The target was a Hedgehog/Intein (Hint) domain-containing protein.

Target sequence: MPIPDIFQDHHNGLTGPICGGFDVTPDDGSDLAAMTRGVMVSSAGDVAVVLKNGDAIILPGLAPGVIYPVRVARVLATGTTAAGIKGLI

Starting antibody Fv: VH: EVQLVQSGAEVKKPGASVKVSCKASGYTRSYLKDHWVRQAPGQGLEWIGGITRAIGTAYYRRKFQGRVTMTADTSTSTVYMELSSLRSEDTAVYYCARDWENDESKRSVIYYWGQGTLVTVSS VL: DVQVTQSPSSLSASVGDRVTITCRSSQSVSGSMGFNTLSWYLHKPGKAPQLLIYDASTRASGVPDRFSGSGSGTDFTLTISSLQPEDFATYYCLQDRHRPHTFGQGTKVEIK

A model of the two together, with the target as the first chain:
């Protein structure tokens, strides 16, 4: 039985609650399935990303248990040392 | 269109180092990779490693780890591969290569190649 | 490291022949978004390698229609429908799903 969503008619802005997510396999040659609103990691480390605007940077020292509010288009394998990366939308 | 032009042939003695340059004309996105691939006489192509220019980070195949360094100089549009502690089995043609990205799929693949640089290691 | 094995290692053929080369990867190269990141290159002595096929089946720009690629996961095929004089070369597959990226050992296509 589906759970009713009493907020189904609300517009979910960029700062709204995370409503979806997917596992990320870092990949130098492909974008993510969807542009993120956040990322998380299961194992601490760096995450090399291409941001929404096309900039490529290393996000340093991400810790488990934290939602990092970044708009990520691609997670690069080269430069990423964190593990268990989640893309949040 | 991108062209990759490599430095000239080198003759080295065992134990020396070699630094091969690869100058690009034309633009590709800096988050794409530059690669180095070699072919020893009578052998197939062997991927050595790659560098992401935007972040300056490289990944090397394990057998080259500790002996190879890849760098990029954005001011001159040049990438470099330096291989140290040369052995006779490092005699090969060394190619630089660069990714191209499909605009629709956002998939990338090695597409642009330099002309190759022969490195000969002999006593 | 992912092992990539081509078959055959060499073959002799005549102009006009249909040529099939296979490539097997020790691990699946199906990755993000379902792409099979297996590419095929042509290499002649004294020249740089040339991309023929990427993402298993997509022909690179300027590559003649006689070249086609197929396969998914671990098993891939390059087909040359009617061999031309300029097609005598060594062919390599490359997987770039996994690091290190690995080439097959090559298939030399020679004039019979």
């Amino acid at each position: 039985m589906p759970i009713p969503d009493i907020f189904q008619d609300h517009h979910n802005g960029l700062t709204g609650p995370i409503c979806g997510g997917f596992d990320v396999t870092p990949d130098d040659g492909s974008d993510l399935a969807a542009m993120t609103r956040g990322v998380m990691v299961s194992s601490a480390g760096d995450v090399a990303v291409v941001l929404k605007n096309g900039d490529a940077i290393i996000l340093p020292g991400l810790a488990p248990g934290v939602i990092y509010p970044v708009r990520v288009a691609r997670v690069l394998a080269t430069g990423t040392t964190a593990a268990g990366i989640k893309g949040l939308i | 269109e991108v062209q990759l032009v490599q430095s000239g042939a080198e003759v080295k003695k065992p134990g020396a180092s070699v630094k091969v340059s690869c100058k690009a004309s034309g633009y590709t996105r800096s988050y794409l990779k530059d690669h180095w691939v070699r072919q020893a006489p009578g052998q197939g192509l062997e991927w050595i490693g790659g560098i992401t220019r935007a972040i300056g980070t490289a990944y090397y195949r394990r057998k080259f780890q500790g002996r190879v360094t890849m760098t990029a100089d954005t001011s001159t549009s040049t990438v470099y591969m330096e291989l140290s502690s040369l052995r006779s089995e490092d005699t090969a043609v060394y190619y630089c290569a660069r990714d191209w990205e499909n605009d629709e799929s956002k998939r990338s693949v090695i597409y642009y190649w330099g002309q190759g640089t022969l490195v000969t290691v002999s006593s | 490291d992912v092992q990539v094995t081509q078959s055959p290692s060499s073959l002799s053929a005549s102009v006009g022949d249909r040529v099939t080369i296979t490539c097997r990867s020790s691990q699946s190269v199906s990755g993000s978004m379902g792409f099979n990141t297996l590419s095929w290159y042509l290499h002649k002595p004294g020249k740089a390698p040339q991309l023929l096929i990427y993402d298993a089946s997509t022909r690179a720009s300027g590559v003649p229609d006689r070249f086609s690629g197929s396969g998914s996961g671990t098993d891939f095929t390059l087909t040359i429908s009617s061999l031309q004089p300029e097609d005598f070369a060594t062919y390599y597959c490359l997987q770039d799903r996994h690091r290190p990226h690995t080439f097959g050992q090559g298939t030399k296509v020679e004039i019979k």

All structures and shifts in binding described here were computed, and none was checked by experiment.

## Mutant 1

S32K/R97N altered the light chain (LC), which, like the heavy chain (HC), is numbered sequentially. Ser32 in CDR-L1 had grazed target Thr25 and Asp27, and Arg97 in CDR-L3 had grazed Thr25. The mutant ranked worse than the start, which remained the working design. Its pose was too uncertain to show why.

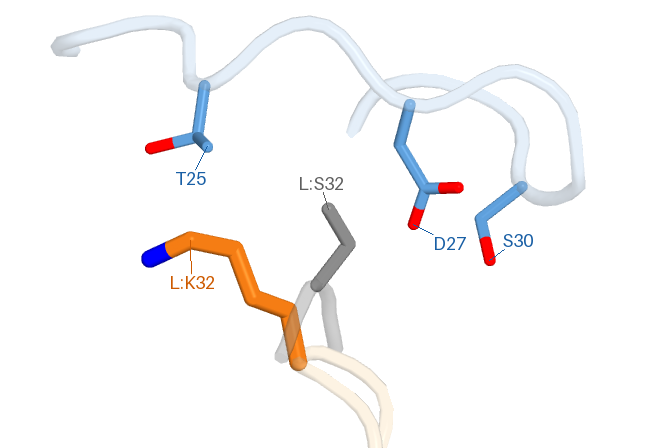
LC S32K near target Thr25, Asp27 and Ser30, with the old side chain gray, the new one orange and target residues blue. Dashes in these pictures mark polar contacts in a single prediction; the text counts only contacts that most of the models share.

## Mutant 2

LC G31N added a side chain to a CDR-L1 position with no stable target contact. Predicted affinity rose sharply, and the mutant became the working design. Asn31 hydrogen-bonded to target Asp27 and Ser30, while LC Met33 gained packing against target Leu32. The amide, both a donor and an acceptor, probably suited this polar loop, and replacing glycine may also have steadied CDR-L1.

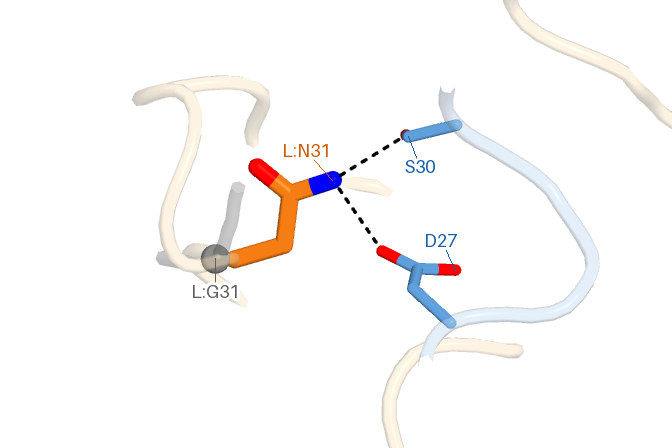
LC G31N beside target Asp27 and Ser30.

## Mutant 3

HC Y31A/T52S shortened Tyr31 in CDR-H1, which lay against target Val50, and Thr52 in CDR-H2, which just reached target Leu76 and Thr78. The pair scored far below the working design. No reliable pose emerged, so lost aromatic packing was only a plausible cause, and neither substitution could be blamed alone.

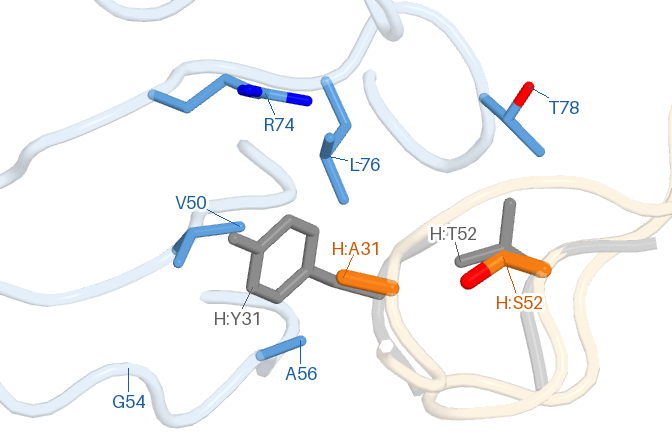
HC Y31A/T52S with target Val50, Arg74, Leu76 and Thr78.

## Mutant 4

HC K33T/LC M33N changed CDR-H1 and CDR-L1 together. HC Lys33 had formed a salt bridge with target Asp28, and LC Met33 had rested on target Leu32 and Ala33. The combination was predicted to stabilize the complex and was carried forward.

HC Thr33 only brushed Asp28, whereas LC Asn33 hydrogen-bonded to the backbone of target Asp31. LC Asn31 lost its bond to target Asp27. The new backbone bond may have offset these losses, but the contacts did not establish which substitution helped.

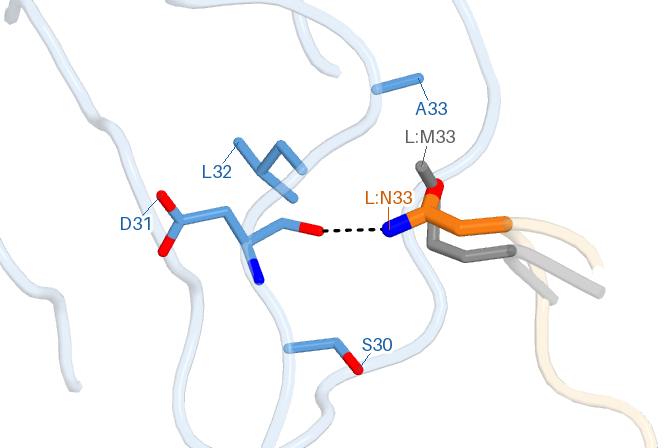
LC M33N along the target loop from Ser30 to Ala33.

## Mutant 5

In CDR-H2, HC T57I/Y59V replaced Thr57, which packed against target Thr78, and Tyr59, which skimmed it. Predicted affinity held about level, and the pair was not kept. Ile57 contacted target Ile58, Thr78 and Gly79, and Val59 met Thr78. Extra nonpolar contact here apparently offered little net benefit.

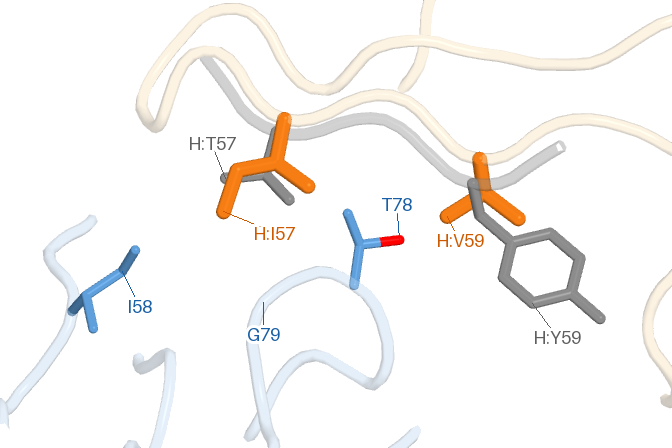
HC T57I/Y59V near target Ile58, Thr78 and Gly79.

## Mutant 6

LC R97S removed the arginine that lightly touched target Thr25. The mutant ranked alongside the working design and was set aside. Ser97 made no lasting target contact. LC Asn31 regained its bond to target Asp27 and LC Arg99 formed a salt bridge with target Asp28, but HC Arg107 lost its bond to target Ser30. These shifts may have cancelled out.

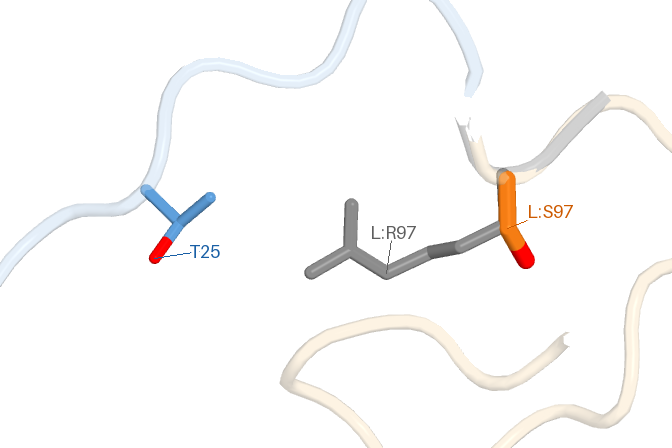
LC R97S beside target Thr25.

## Mutant 7

HC R107S shortened a CDR-H3 arginine that hydrogen-bonded to target Ser30 and the backbone of Gly29. Predicted affinity fell. Ser107 scarcely reached Gly29, and a new bond from LC Asn33 to Ser30 apparently could not replace those of the long arginine side chain.

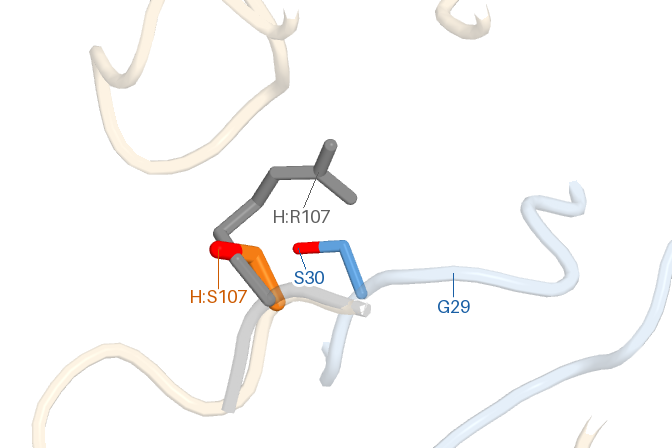
HC R107S with target Gly29 and Ser30.

## Mutant 8

LC N33V exchanged the amide bonded to the target Asp31 backbone for a small nonpolar group. The mutant scored about the same, so asparagine stayed. Valine packed against target Ala33, suggesting that modest packing could stand in for the hydrogen bond, or that neither mattered much.

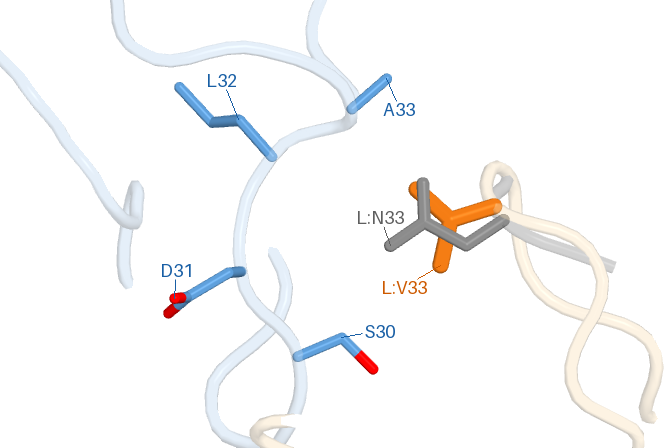
LC N33V near target Asp31 and Ala33.

## Mutant 9

HC Y31I put a branched aliphatic side chain in place of the ring lying on target Val50. It was predicted to destabilize the complex. Ile31 touched both Val50 and Ala56 of the target, but HC Arg29 now sat close to target Arg74. Charge repulsion, loss of the flat ring, or both may have been responsible.

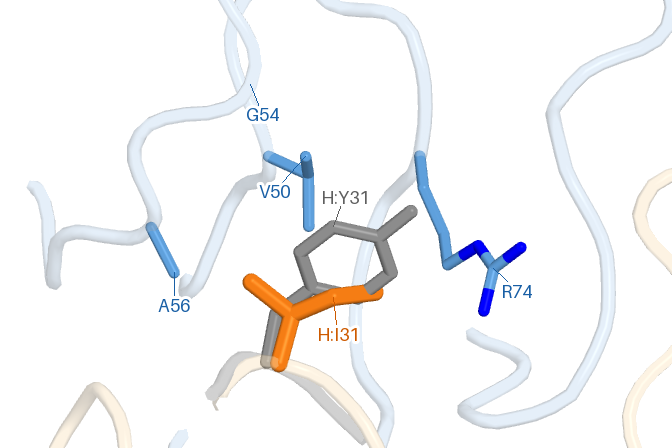
HC Y31I with target Val50, Ala56 and Arg74.

## Mutant 10

HC I55M/R107T replaced Ile55 in CDR-H2, which covered target strand residues Ala56, Ile57 and Ile58, and Arg107, which bonded to target Gly29 and Ser30. Predicted affinity fell steeply.

Met55 kept the strand contacts and added target Ala48 and Leu76, while Thr107 lost the arginine's hydrogen bonds. New bonds joined HC Lys106 to target Asp31 and LC Asn33 to target Ser30. Losing arginine probably contributed, as in R107S, but methionine's own effect could not be separated.

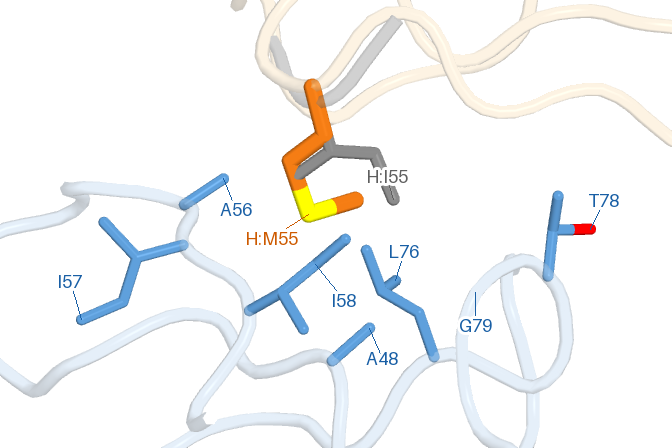
HC I55M among target Ala48, Ala56, Ile57, Ile58 and Leu76.

## Mutant 11

HC R107Y placed an aromatic ring where arginine had bonded to target Gly29 and Ser30. The mutant ranked worse. Tyr107 only grazed Gly29, although HC Tyr31 gained packing against target Arg74 and HC Ser108 gained a bond to the Gly29 backbone. Bulk seemed a poor substitute for arginine's hydrogen-bond donors.

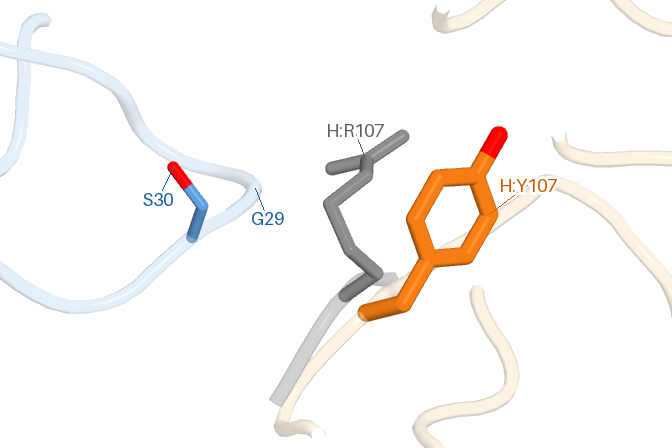
HC R107Y beside target Gly29 and Ser30.

## Mutant 12

HC T52I enlarged the CDR-H2 threonine that had marginal contact with target Leu76 and Thr78. The mutant scored above the working design and replaced it. Ile52 packed against both residues. Isoleucine preserved threonine's branching while exchanging its hydroxyl for an ethyl group, which probably filled the space beside the leucine.

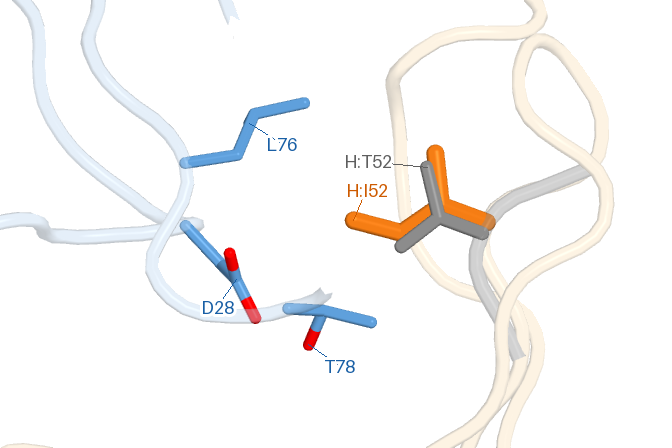
HC T52I with target Asp28, Leu76 and Thr78.

## Mutant 13

HC I52K introduced a charge where isoleucine now lay against target Leu76 and Thr78. The substitution was predicted to destabilize the complex greatly. Lys52 retained both contacts and even formed a salt bridge with target Asp28. The cost of stripping water from its charge and ordering its flexible chain may have exceeded that gain.

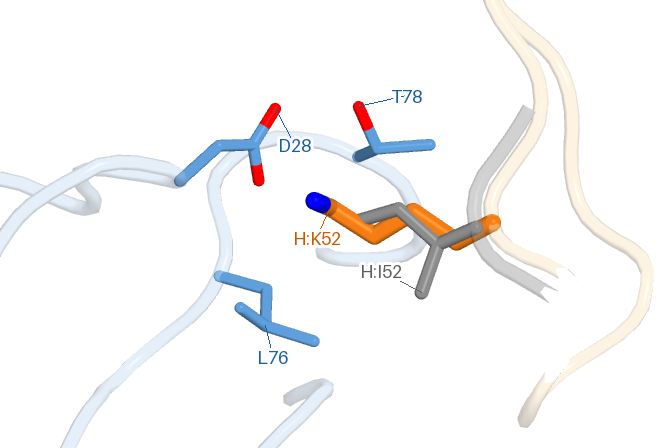
HC I52K near target Asp28, Leu76 and Thr78.

## Mutant 14

HC T57V swapped a hydroxyl for a methyl group in the residue resting on target Thr78 and Gly79. Predicted affinity was essentially unchanged, and threonine was retained. The similarly shaped valine made the same contacts, suggesting that the hydroxyl was dispensable.

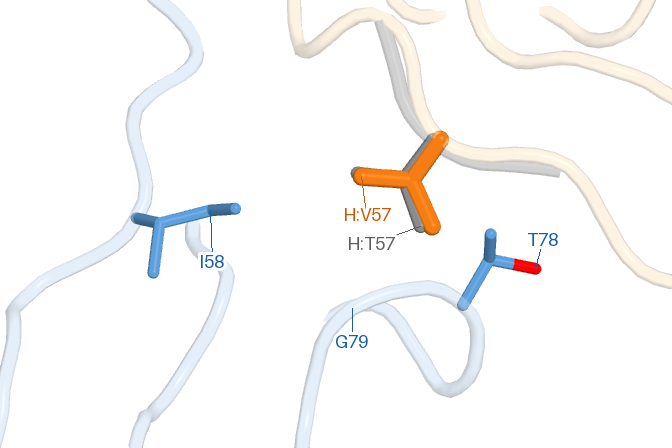
HC T57V beside target Ile58, Thr78 and Gly79.

## Mutant 15

HC Y31N replaced the ring on target Val50 with a small amide. This mutant scored below the working design. Asn31 still met Val50 and bonded to the target Gly54 backbone, while HC Ser108 gained contacts with target Gly29 and Arg74. However, HC Glu101 approached the like-charged target Asp31. As with Y31I, either repulsion or the missing ring could have explained the decline.

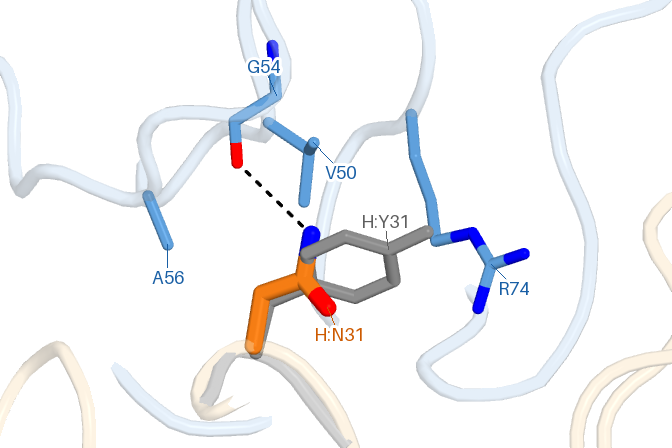
HC Y31N with target Val50, Gly54 and Arg74.

## Mutant 16

HC I52W brought a large indole to the position packed against target Leu76 and Thr78. The mutant ranked far worse. Trp52 contacted target Asp28 and Thr78 but lost Leu76, and HC Ser108 again gained contacts with target Gly29 and Arg74. The ring was probably too large to sit where isoleucine had.

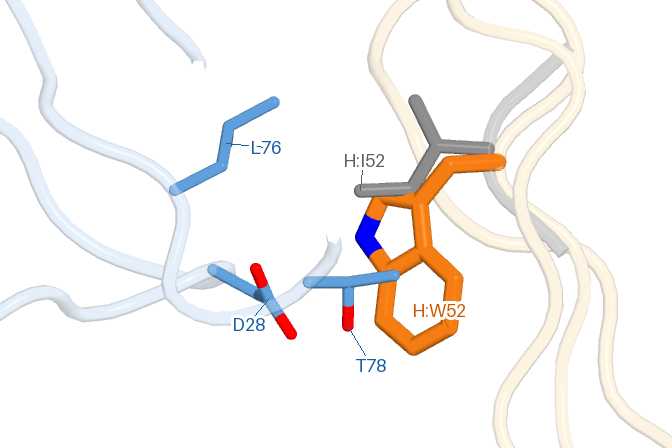
HC I52W among target Asp28, Leu76 and Thr78.

## Mutant 17

LC N33S/R97L changed Asn33, bonded to the target Asp31 backbone, and Arg97, at the edge of target Thr25. The pair scored about level with the working design and was not adopted. Ser33 only brushed Asp31, and Leu97 skimmed target Asp27, consistent with both positions being tolerant.

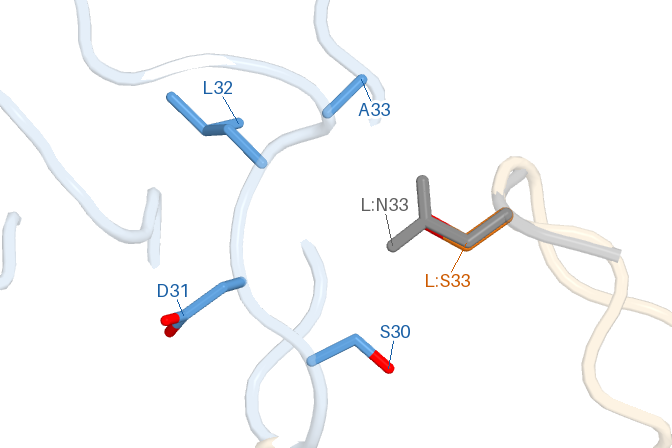
LC N33S along target Ser30 to Ala33.

## The final design

The best design carried HC K33T/T52I and LC G31N/M33N. It ranked far better than the start, and its interface was predicted with confidence.

Final sequence: VH: EVQLVQSGAEVKKPGASVKVSCKASGYTRSYLTDHWVRQAPGQGLEWIGGIIRAIGTAYYRRKFQGRVTMTADTSTSTVYMELSSLRSEDTAVYYCARDWENDESKRSVIYYWGQGTLVTVSS VL: DVQVTQSPSSLSASVGDRVTITCRSSQSVSNSNGFNTLSWYLHKPGKAPQLLIYDASTRASGVPDRFSGSGSGTDFTLTISSLQPEDFATYYCLQDRHRPHTFGQGTKVEIK

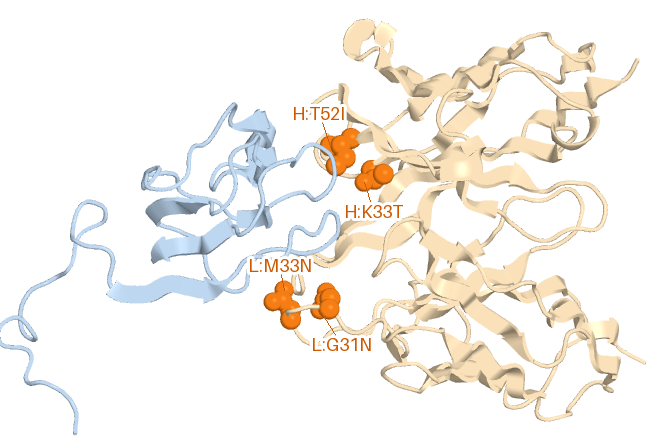
The final complex, with the target pale blue, the binder pale orange and side chains that differ from the start as orange spheres.

Along the target's acidic loop, from Asp27 to Asp31, the predictions favored hydrogen-bonding side chains, especially LC Asn31 and HC Arg107. On the more hydrophobic surface they favored an aromatic HC Tyr31 against target Val50 and a medium-sized, branched HC Ile52 against target Leu76 and Thr78.

Other contacts persisted but were never tested alone. HC Ile55 covered target Ala56 to Ile58, HC Glu101 and Lys106 engaged target Arg74, HC Ser108 bonded to target Gly29, and LC Arg99 met target Ala77 and Thr78. HC position 57 and LC positions 33 and 97 accepted several side chains with little predicted effect.

The predictions argued against replacing HC Tyr31 or Arg107, and against lysine or tryptophan at HC position 52. They gave no reason to pursue a salt bridge to target Asp28 at the expense of well-fitted nonpolar packing.